The target is a eukaryotic arylamine N-acetyltransferase.

Target sequence: MTTVNLAKYFGRVGLRDLQPPYTADRDTLKRVMEAQSKSIAFENIDVVQKKSISMDLEDVQKKLVEDVRGGYCFEQNTLLKAVLEEMGYSVEPSLCRVRWGKQDDSAGPNTTFTHLVLKVFTKDGIFLADVGFAGTNSIEPVRMDIGGENQELPEGRFRIVPSKHKGFFVLELLVKGEWRPLYEWRDEKAPLVDQECCNWFSCTNPKGRFTSQFFVCKIIGEERHHILNDQYVIRKGFGANSQVTTDTISDKARLETLVSDVFGIKLEDTSGIDRFLS

Starting minibinder sequence: DDDDDDDDGSSRSRRARRMMKLLRRLAKKLKERRENGDDDGDDEKLVEEIEFLFMYLMKYEDEFE

The two are predicted to dock like this:
Amino acid sequence: MTTVNLAKYFGRVGLRDLQPPYTADRDTLKRVMEAQSKSIAFENIDVVQKKSISMDLEDVQKKLVEDVRGGYCFEQNTLLKAVLEEMGYSVEPSLCRVRWGKQDDSAGPNTTFTHLVLKVFTKDGIFLADVGFAGTNSIEPVRMDIGGENQELPEGRFRIVPSKHKGFFVLELLVKGEWRPLYEWRDEKAPLVDQECCNWFSCTNPKGRFTSQFFVCKIIGEERHHILNDQYVIRKGFGANSQVTTDTISDKARLETLVSDVFGIKLEDTSGIDRFLS
Amino acid sequence: DDDDDDDDGSSRSRRARRMMKLLRRLAKKLKERRENGDDDGDDEKLVEEIEFLFMYLMKYEDEFE
């Protein structure tokens, strides 16, 4: 059985002070999630370069840990699951329909499963863990076992409630007095074969966002750094106190410098990464 | 750059291109306002729209809305 190398992982994410025996509690889960989000960039560069995305753990840890690359949701949360299991957590993967920007889907779901999240059983309760949803979501554990109560997290006010789609739960963020859905899932363990199918769809669909956009995301200090095509956006804070700066990337050398020096992505082959620059 | 409304036969592609153009325009507007020392309340709404467009464009093959 392939297992993750915790020593290499902790070195990669800056957690070498974390020593066995590990406590499978909420605070340790929070530390690991934050460390991964701040150290391993979200990126779709292999997809942009028409390369396959593997969910095999040996390939994932080689890419994200040893080769100093990032990855997208299926890679990020596959790595996190393996790390948490090696530390003694019980973890169940779930496939999600992403719902951001959709308030009314009364005729039924209008997106498919393109995101992977983790249900983590800890000494302190049951938590949703996700280090693979670049954007305004929480990078801290979100409690799943409190009946839909509001949760005040650094990134904003969240809740997990039954979705209007039968059998689903939805993660919602409060934005200007309205609950906006981020994604929804069935509360069931997703078989690996289904995860692999959804990963294949996400990285090969020629009309999909992952195949038709360049994007990277990383948390640096208290800032969220994002590149989408030729737009480099930095956000600090949330809600009314959010500060945003923007820059337009106009040449490949600038993009290469950002990828390497800001996002910490060790990319040996830069062919084609500039095809979304204007 | 408003004349890049290319139709490849997909409403998602046309919508994504329009939203990317809008994102570029709003980002340019925000940068110009800050360089000019503009400090009225419109920056908050502009920031919100930029964040929404950025998130939408990063995440979705959404053919509706």

All the structures and binding outcomes that follow come from computation, and none has been measured.

What happens when the starting binder takes R24V+V47L+E48Y+L57S? Computed binding goes down, and the baseline stays. In the starting design, Arg24 on the first helix forms a salt bridge with the target's Asp230, and Glu48 on the second forms one with its Lys176. Val47 and Leu57 rest against the target's Val244 and Leu228. Removing two charge pairs and a hydrophobic contact could explain the drop, but the new design cannot be placed reliably, and no single mutation can be blamed.

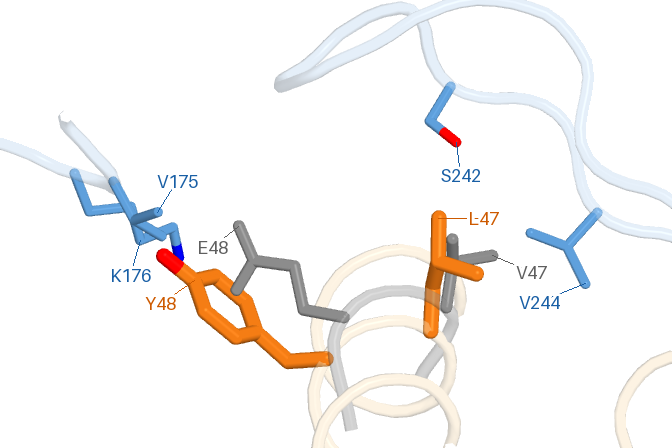
E48Y and V47L are overlaid on the earlier pose near the target's Lys176 and Val244, with old side chains gray, new ones orange and target residues blue. Only one of the repeated predictions is pictured each time, with dashes for its possible hydrogen bonds; the text goes by what most predictions agree on, which may be fewer bonds.

What does M55E do, in the second helix? Computed binding goes up, and this design becomes the baseline. Met55 lies against the target's Trp100, Gly135 and Thr136. Glutamate keeps those contacts, adds hydrogen bonds to the side chain and backbone of Thr136, and forms a salt bridge with the target's Arg235. The likely lesson is that this site offers polar partners that methionine leaves unused. The binder's Phe52 also comes to rest on the target's Arg180.

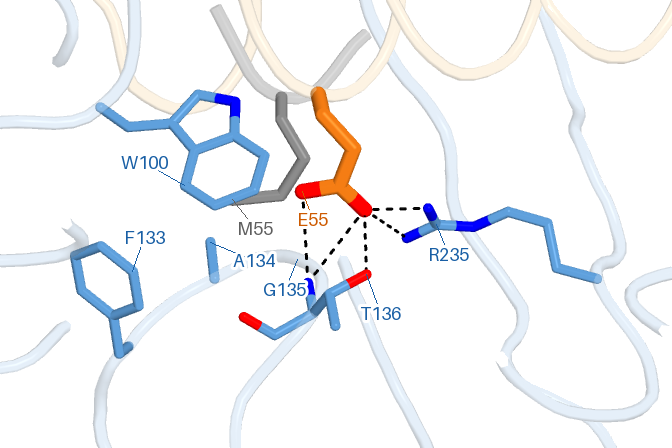
M55E is shown with the target's Trp100, Gly135, Thr136 and Arg235.

How does the binder respond to R24E+K59V+E63Q+F64I? The combination is computed to be strongly unfavorable, and its position on the target is uncertain. Glu24 puts a negative charge where arginine paired with the target's Asp230. Valine cannot reproduce the side-chain hydrogen bond from Lys59 to the backbone of the target's Thr136. In the binder's tail, Glu63 and Phe64 both touched the target's Asn110. Several losses are plausible, and they cannot be separated.

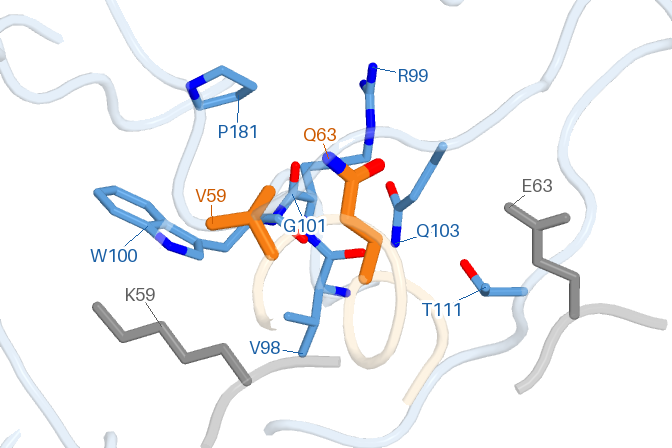
K59V and E63Q are overlaid on the earlier pose near the target's Val98, Trp100 and Thr111.

And E51D+Y60Q+E61L+E63Y? Computed binding falls sharply, leaving no dependable pose. In the baseline, Glu51 hydrogen-bonds to the target's Ser242, Tyr60 grazes its Arg209, Glu61 forms a salt bridge with that arginine, and Glu63 hydrogen-bonds to its Asn110. Leucine cannot make a salt bridge, so position 61 is one suspect among the four.

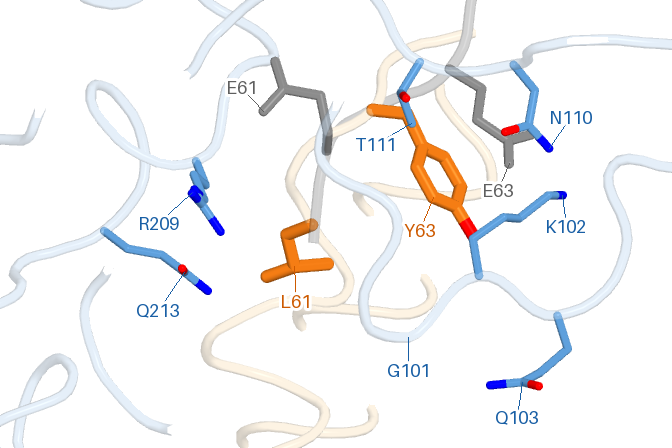
E61L and E63Y are shown with the target's Asn110, Thr111 and Arg209.

What about Y60R alone, just past the second helix? It is computed to be very unfavorable, and the binder has no clear placement. Tyr60 makes only light contact with the target's Arg209, so lost contact explains little. A positive charge beside that arginine may be repelled, or the ring may help shape the binder's tail.

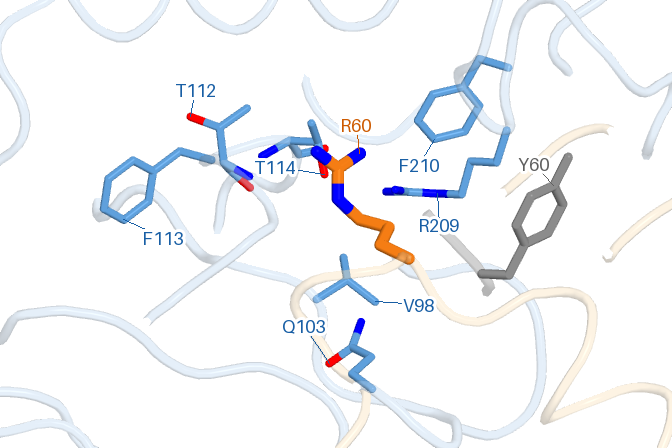
Y60R is overlaid on the earlier pose near the target's Thr114, Arg209 and Phe210.

Where does N36A+V47A+F54L+E63D take the design? Computed binding goes far down, with no trustworthy structure to inspect. Asn36 has no lasting target contact, Val47 touches the target's Val244, and Phe54 covers its His226, Leu228, Val233 and Arg235. Glu63 bonds to its Asn110. Every mutation shortens a side chain, but the contacts do not reveal which change, or which combination, is costly.

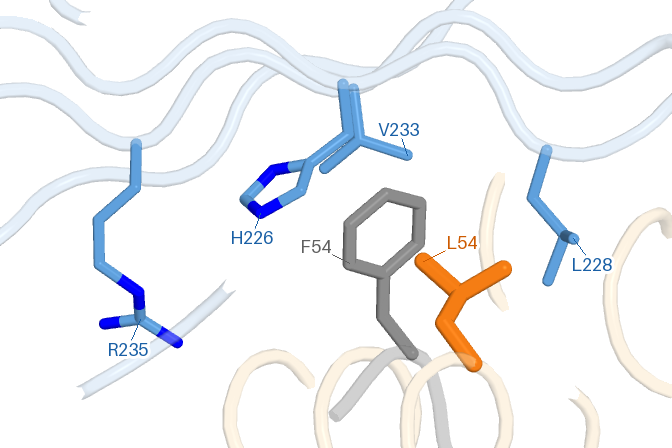
F54L is shown with the target's His226, Leu228, Val233 and Arg235.

What comes of R12M, in the loop before the first helix? Computed binding rises, giving a new baseline. Arg12 only brushes the target's Gln103, and Met12 has no steady partner in this design, so direct contacts do not explain the gain. Shedding a positive charge near the target's Lys102 and Lys207 might help. Elsewhere, the binder's Tyr60 settles more firmly against the target's Arg209.

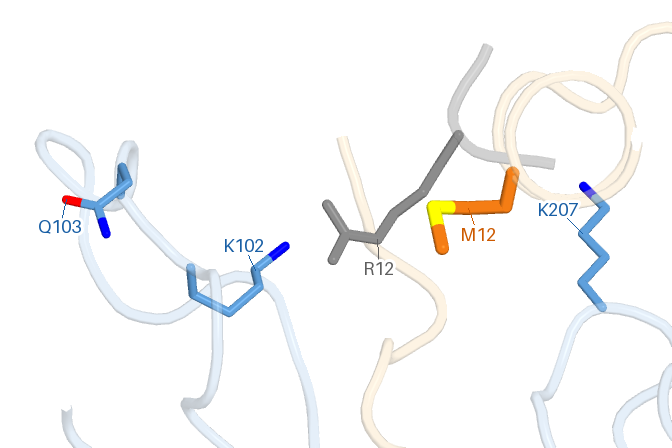
R12M is shown with the target's Lys102, Gln103 and Lys207.

How does A27K+K31R+E55L+D62L fare? It is computed to be highly unfavorable, and the pose is unresolved. Leu55 cannot make glutamate's bonds to the target's Thr136 and Arg235. Lysine may crowd the spot where small Ala27 meets the target's Thr246. Arg31 keeps the charge that paired with the target's Asp247, while Leu62 removes an acid beside its Lys207. Their shares of the loss are unknown.

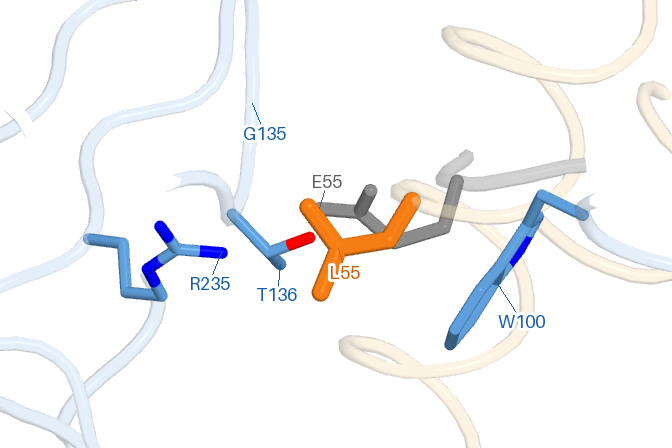
E55L is shown with the target's Trp100, Gly135, Thr136 and Arg235.

What if the second helix takes V47M+F52W+F54D+K59N? Computed binding drops steeply, and no reliable pose emerges. Val47 and Phe52, which touch the target's Val244 and Arg180, both grow, while Lys59 shortens beside its Trp100 and Phe133. Aspartate at 54 would bring a charge against the target's hydrophobic Leu228 and Val233, a plausible penalty, though it is not tested alone.

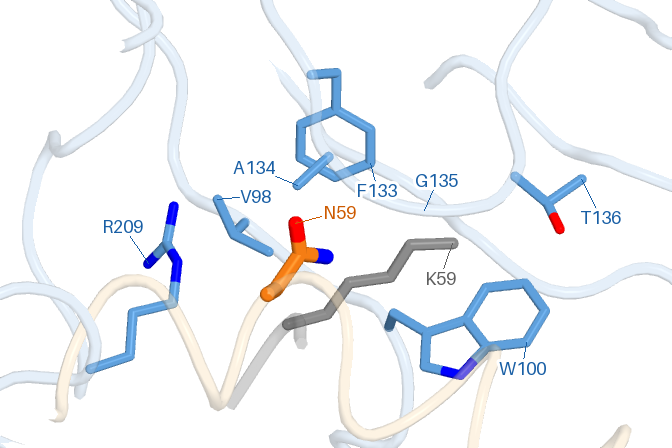
K59N is overlaid on the earlier pose near the target's Trp100, Phe133 and Thr136.

What is the effect of L30D, in the first helix? Computed binding goes down a long way, and the placement becomes uncertain. Leu30 touches the target's Val244 and Thr246 only lightly. Aspartate may be costly to bury there, and it is also a poor helix former, so the damage could lie partly in the binder's own fold.

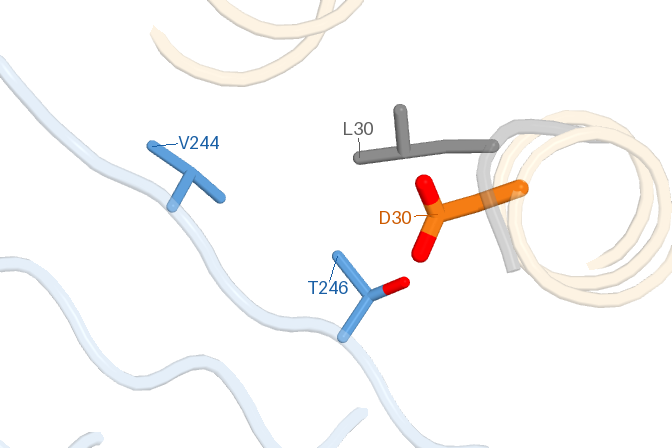
L30D is overlaid on the earlier pose beside the target's Val244 and Thr246.

And K59H, at the end of the second helix? This mutation is computed to be favorable and joins the baseline. Lys59 lies along the target's Trp100, Phe133 and Gly135 and hydrogen-bonds to the backbone of Thr136. Histidine keeps both aromatic neighbors and bonds to the backbone of Ala134 instead. A flat ring that can also hydrogen-bond seems to suit this site, and neither the valine nor the asparagine tried earlier offers both features.

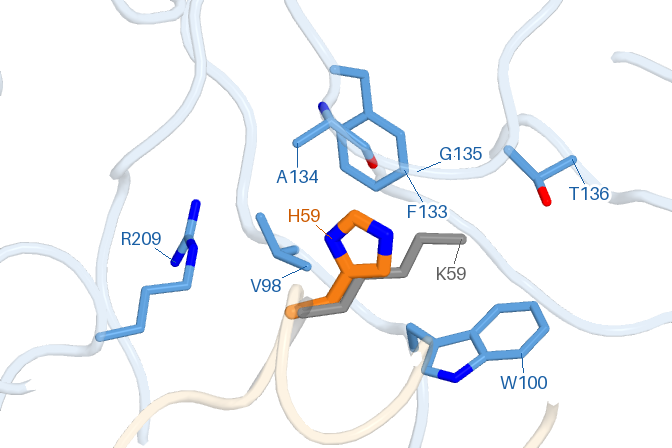
K59H is shown with the target's Trp100, Phe133, Ala134 and Thr136.

What follows from R15Y+K31L+E48Q+E55G? The design is computed to be much less favorable than the baseline, with no settled pose. Arg15 has no regular partner, but Lys31, Glu48 and Glu55 form salt bridges with the target's Asp247, Lys176 and Arg235, respectively. None of the replacements can do so, and glycine may also loosen the helix. These changes probably add up.

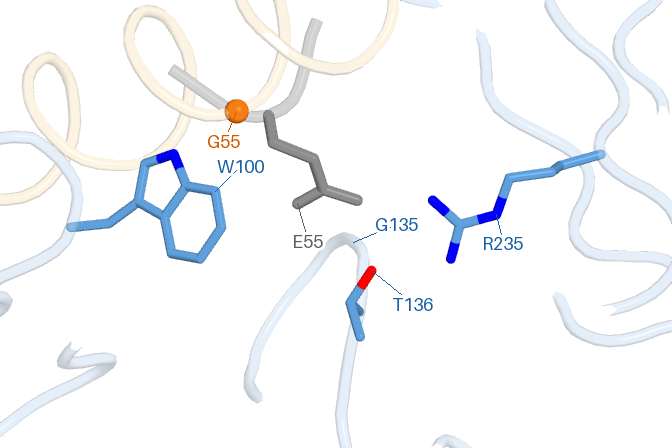
E55G is overlaid on the earlier pose near the target's Trp100, Thr136 and Arg235.

How does S11G+S13P+R34N+E51M compare? Computed binding goes up, and all four mutations are carried forward. Met51 trades glutamate's bonds to the target's Arg235 and Ser242 for nonpolar contact with Arg235, still touching Val244. Gly11 and Asn34 lose hydrogen bonds to the backbones of the target's Pro206 and Val244, and Pro13 skims its Lys207.

Elsewhere, the binder's Glu55 and Asp62 gain hydrogen bonds to the target's Trp100 and Asn205, and Tyr60 meets its Gly208, while His59 and Phe64 lose some contact. The binder may be seating itself better overall, but no one mutation earns the credit.

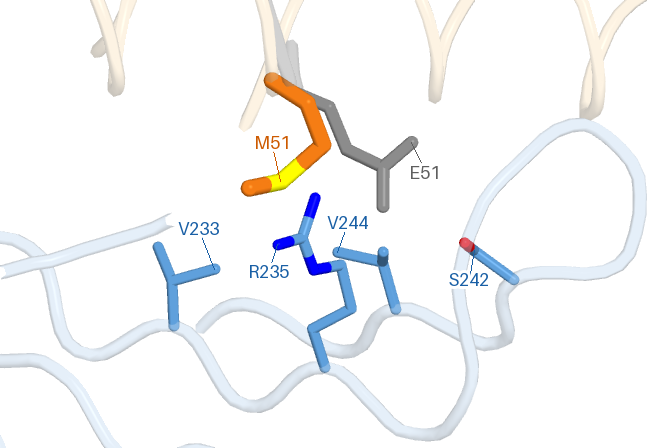
E51M is shown with the target's Val233, Arg235, Ser242 and Val244.

What does G41E+D42E+I50V+F54L bring to the second helix? The set is computed to be favorable and becomes the baseline. Leu54 covers the same target residues as phenylalanine, His226, Leu228 and Val233, so a ring is not required. Val50 lightly meets the target's Thr246. Glu41 and Glu42 have no steady target partners, but may stabilize the helix better than glycine and aspartate. The binder's Asn34 now bonds to the backbone of the target's Val244, and Met58 gains contact with its His226. F54L also appeared in an unfavorable design, so the accompanying mutations evidently matter.

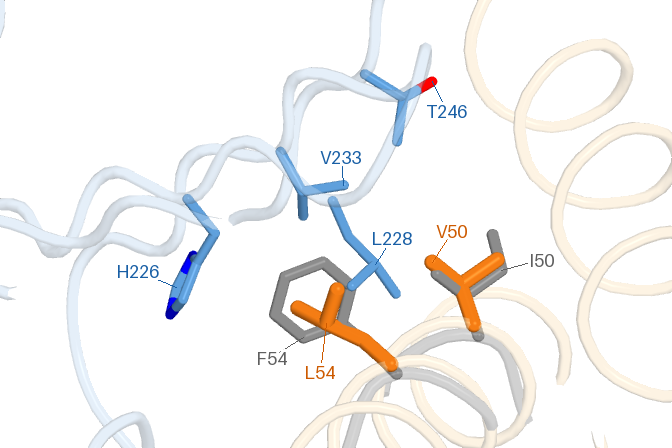
F54L and I50V are shown with the target's His226, Leu228, Val233 and Thr246.

And what of D6E+S10T+V47A+F64D? Computed binding is essentially unchanged, so the baseline stands. Glu6, like aspartate before it, has no steady partner. Thr10 rests on the target's Phe276, and Ala47 still reaches its Val244. Asp64 gives up phenylalanine's contact with the target's Phe201 and the backbone bond to its Asn110, and the neighboring Asp62 and Glu63 lose contacts too. Either the tip of the tail contributes little, or gains elsewhere offset these losses.

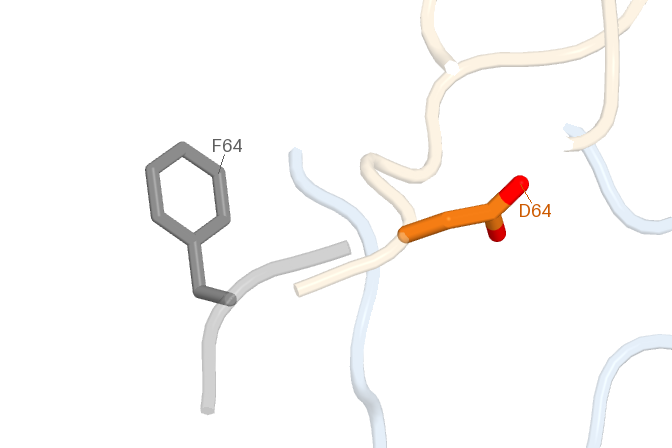
F64D is shown with the old binder laid onto the new pose, and no target residue is near enough to be drawn.

The best design overall combines S11G+R12M+S13P+R34N+G41E+D42E+I50V+E51M+F54L+M55E+K59H. Its computed binding is far above that of the starting design, and its interface is predicted with confidence.

Final sequence: DDDDDDDDGSGMPRRARRMMKLLRRLAKKLKERNENGDDDEEDEKLVEEVMFLLEYLMHYEDEFE

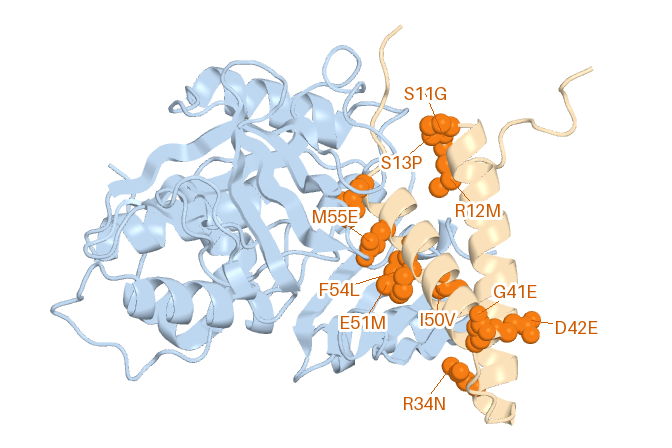
The whole final complex shows the target in pale blue and the binder in pale orange, with side chains that differ from the start as orange spheres.

So what does this target want from a binder? The predictions favor hydrophobic side chains at binder positions 30, 47, 51, 54, 57 and 58, covering the target's His226, Leu228, Val233 and Val244, with a small residue at 27 against its Thr246. Beside the target's Trp100, they favor glutamate at 55 and histidine at 59, each supported by a single mutation and able to hydrogen-bond to the loop from Ala134 to Thr136.

Around this core, the best design keeps Arg24, Lys31, Glu48 and Glu61 paired with the target's Asp230, Asp247, Lys176 and Arg209, although none of these pairs is tested alone. The predictions also favor keeping tyrosine at 60 and having methionine rather than arginine at 12. They argue most directly against aspartate at 30 and arginine at 60, and more tentatively against a charge at 54 or the removal of several salt bridges at once.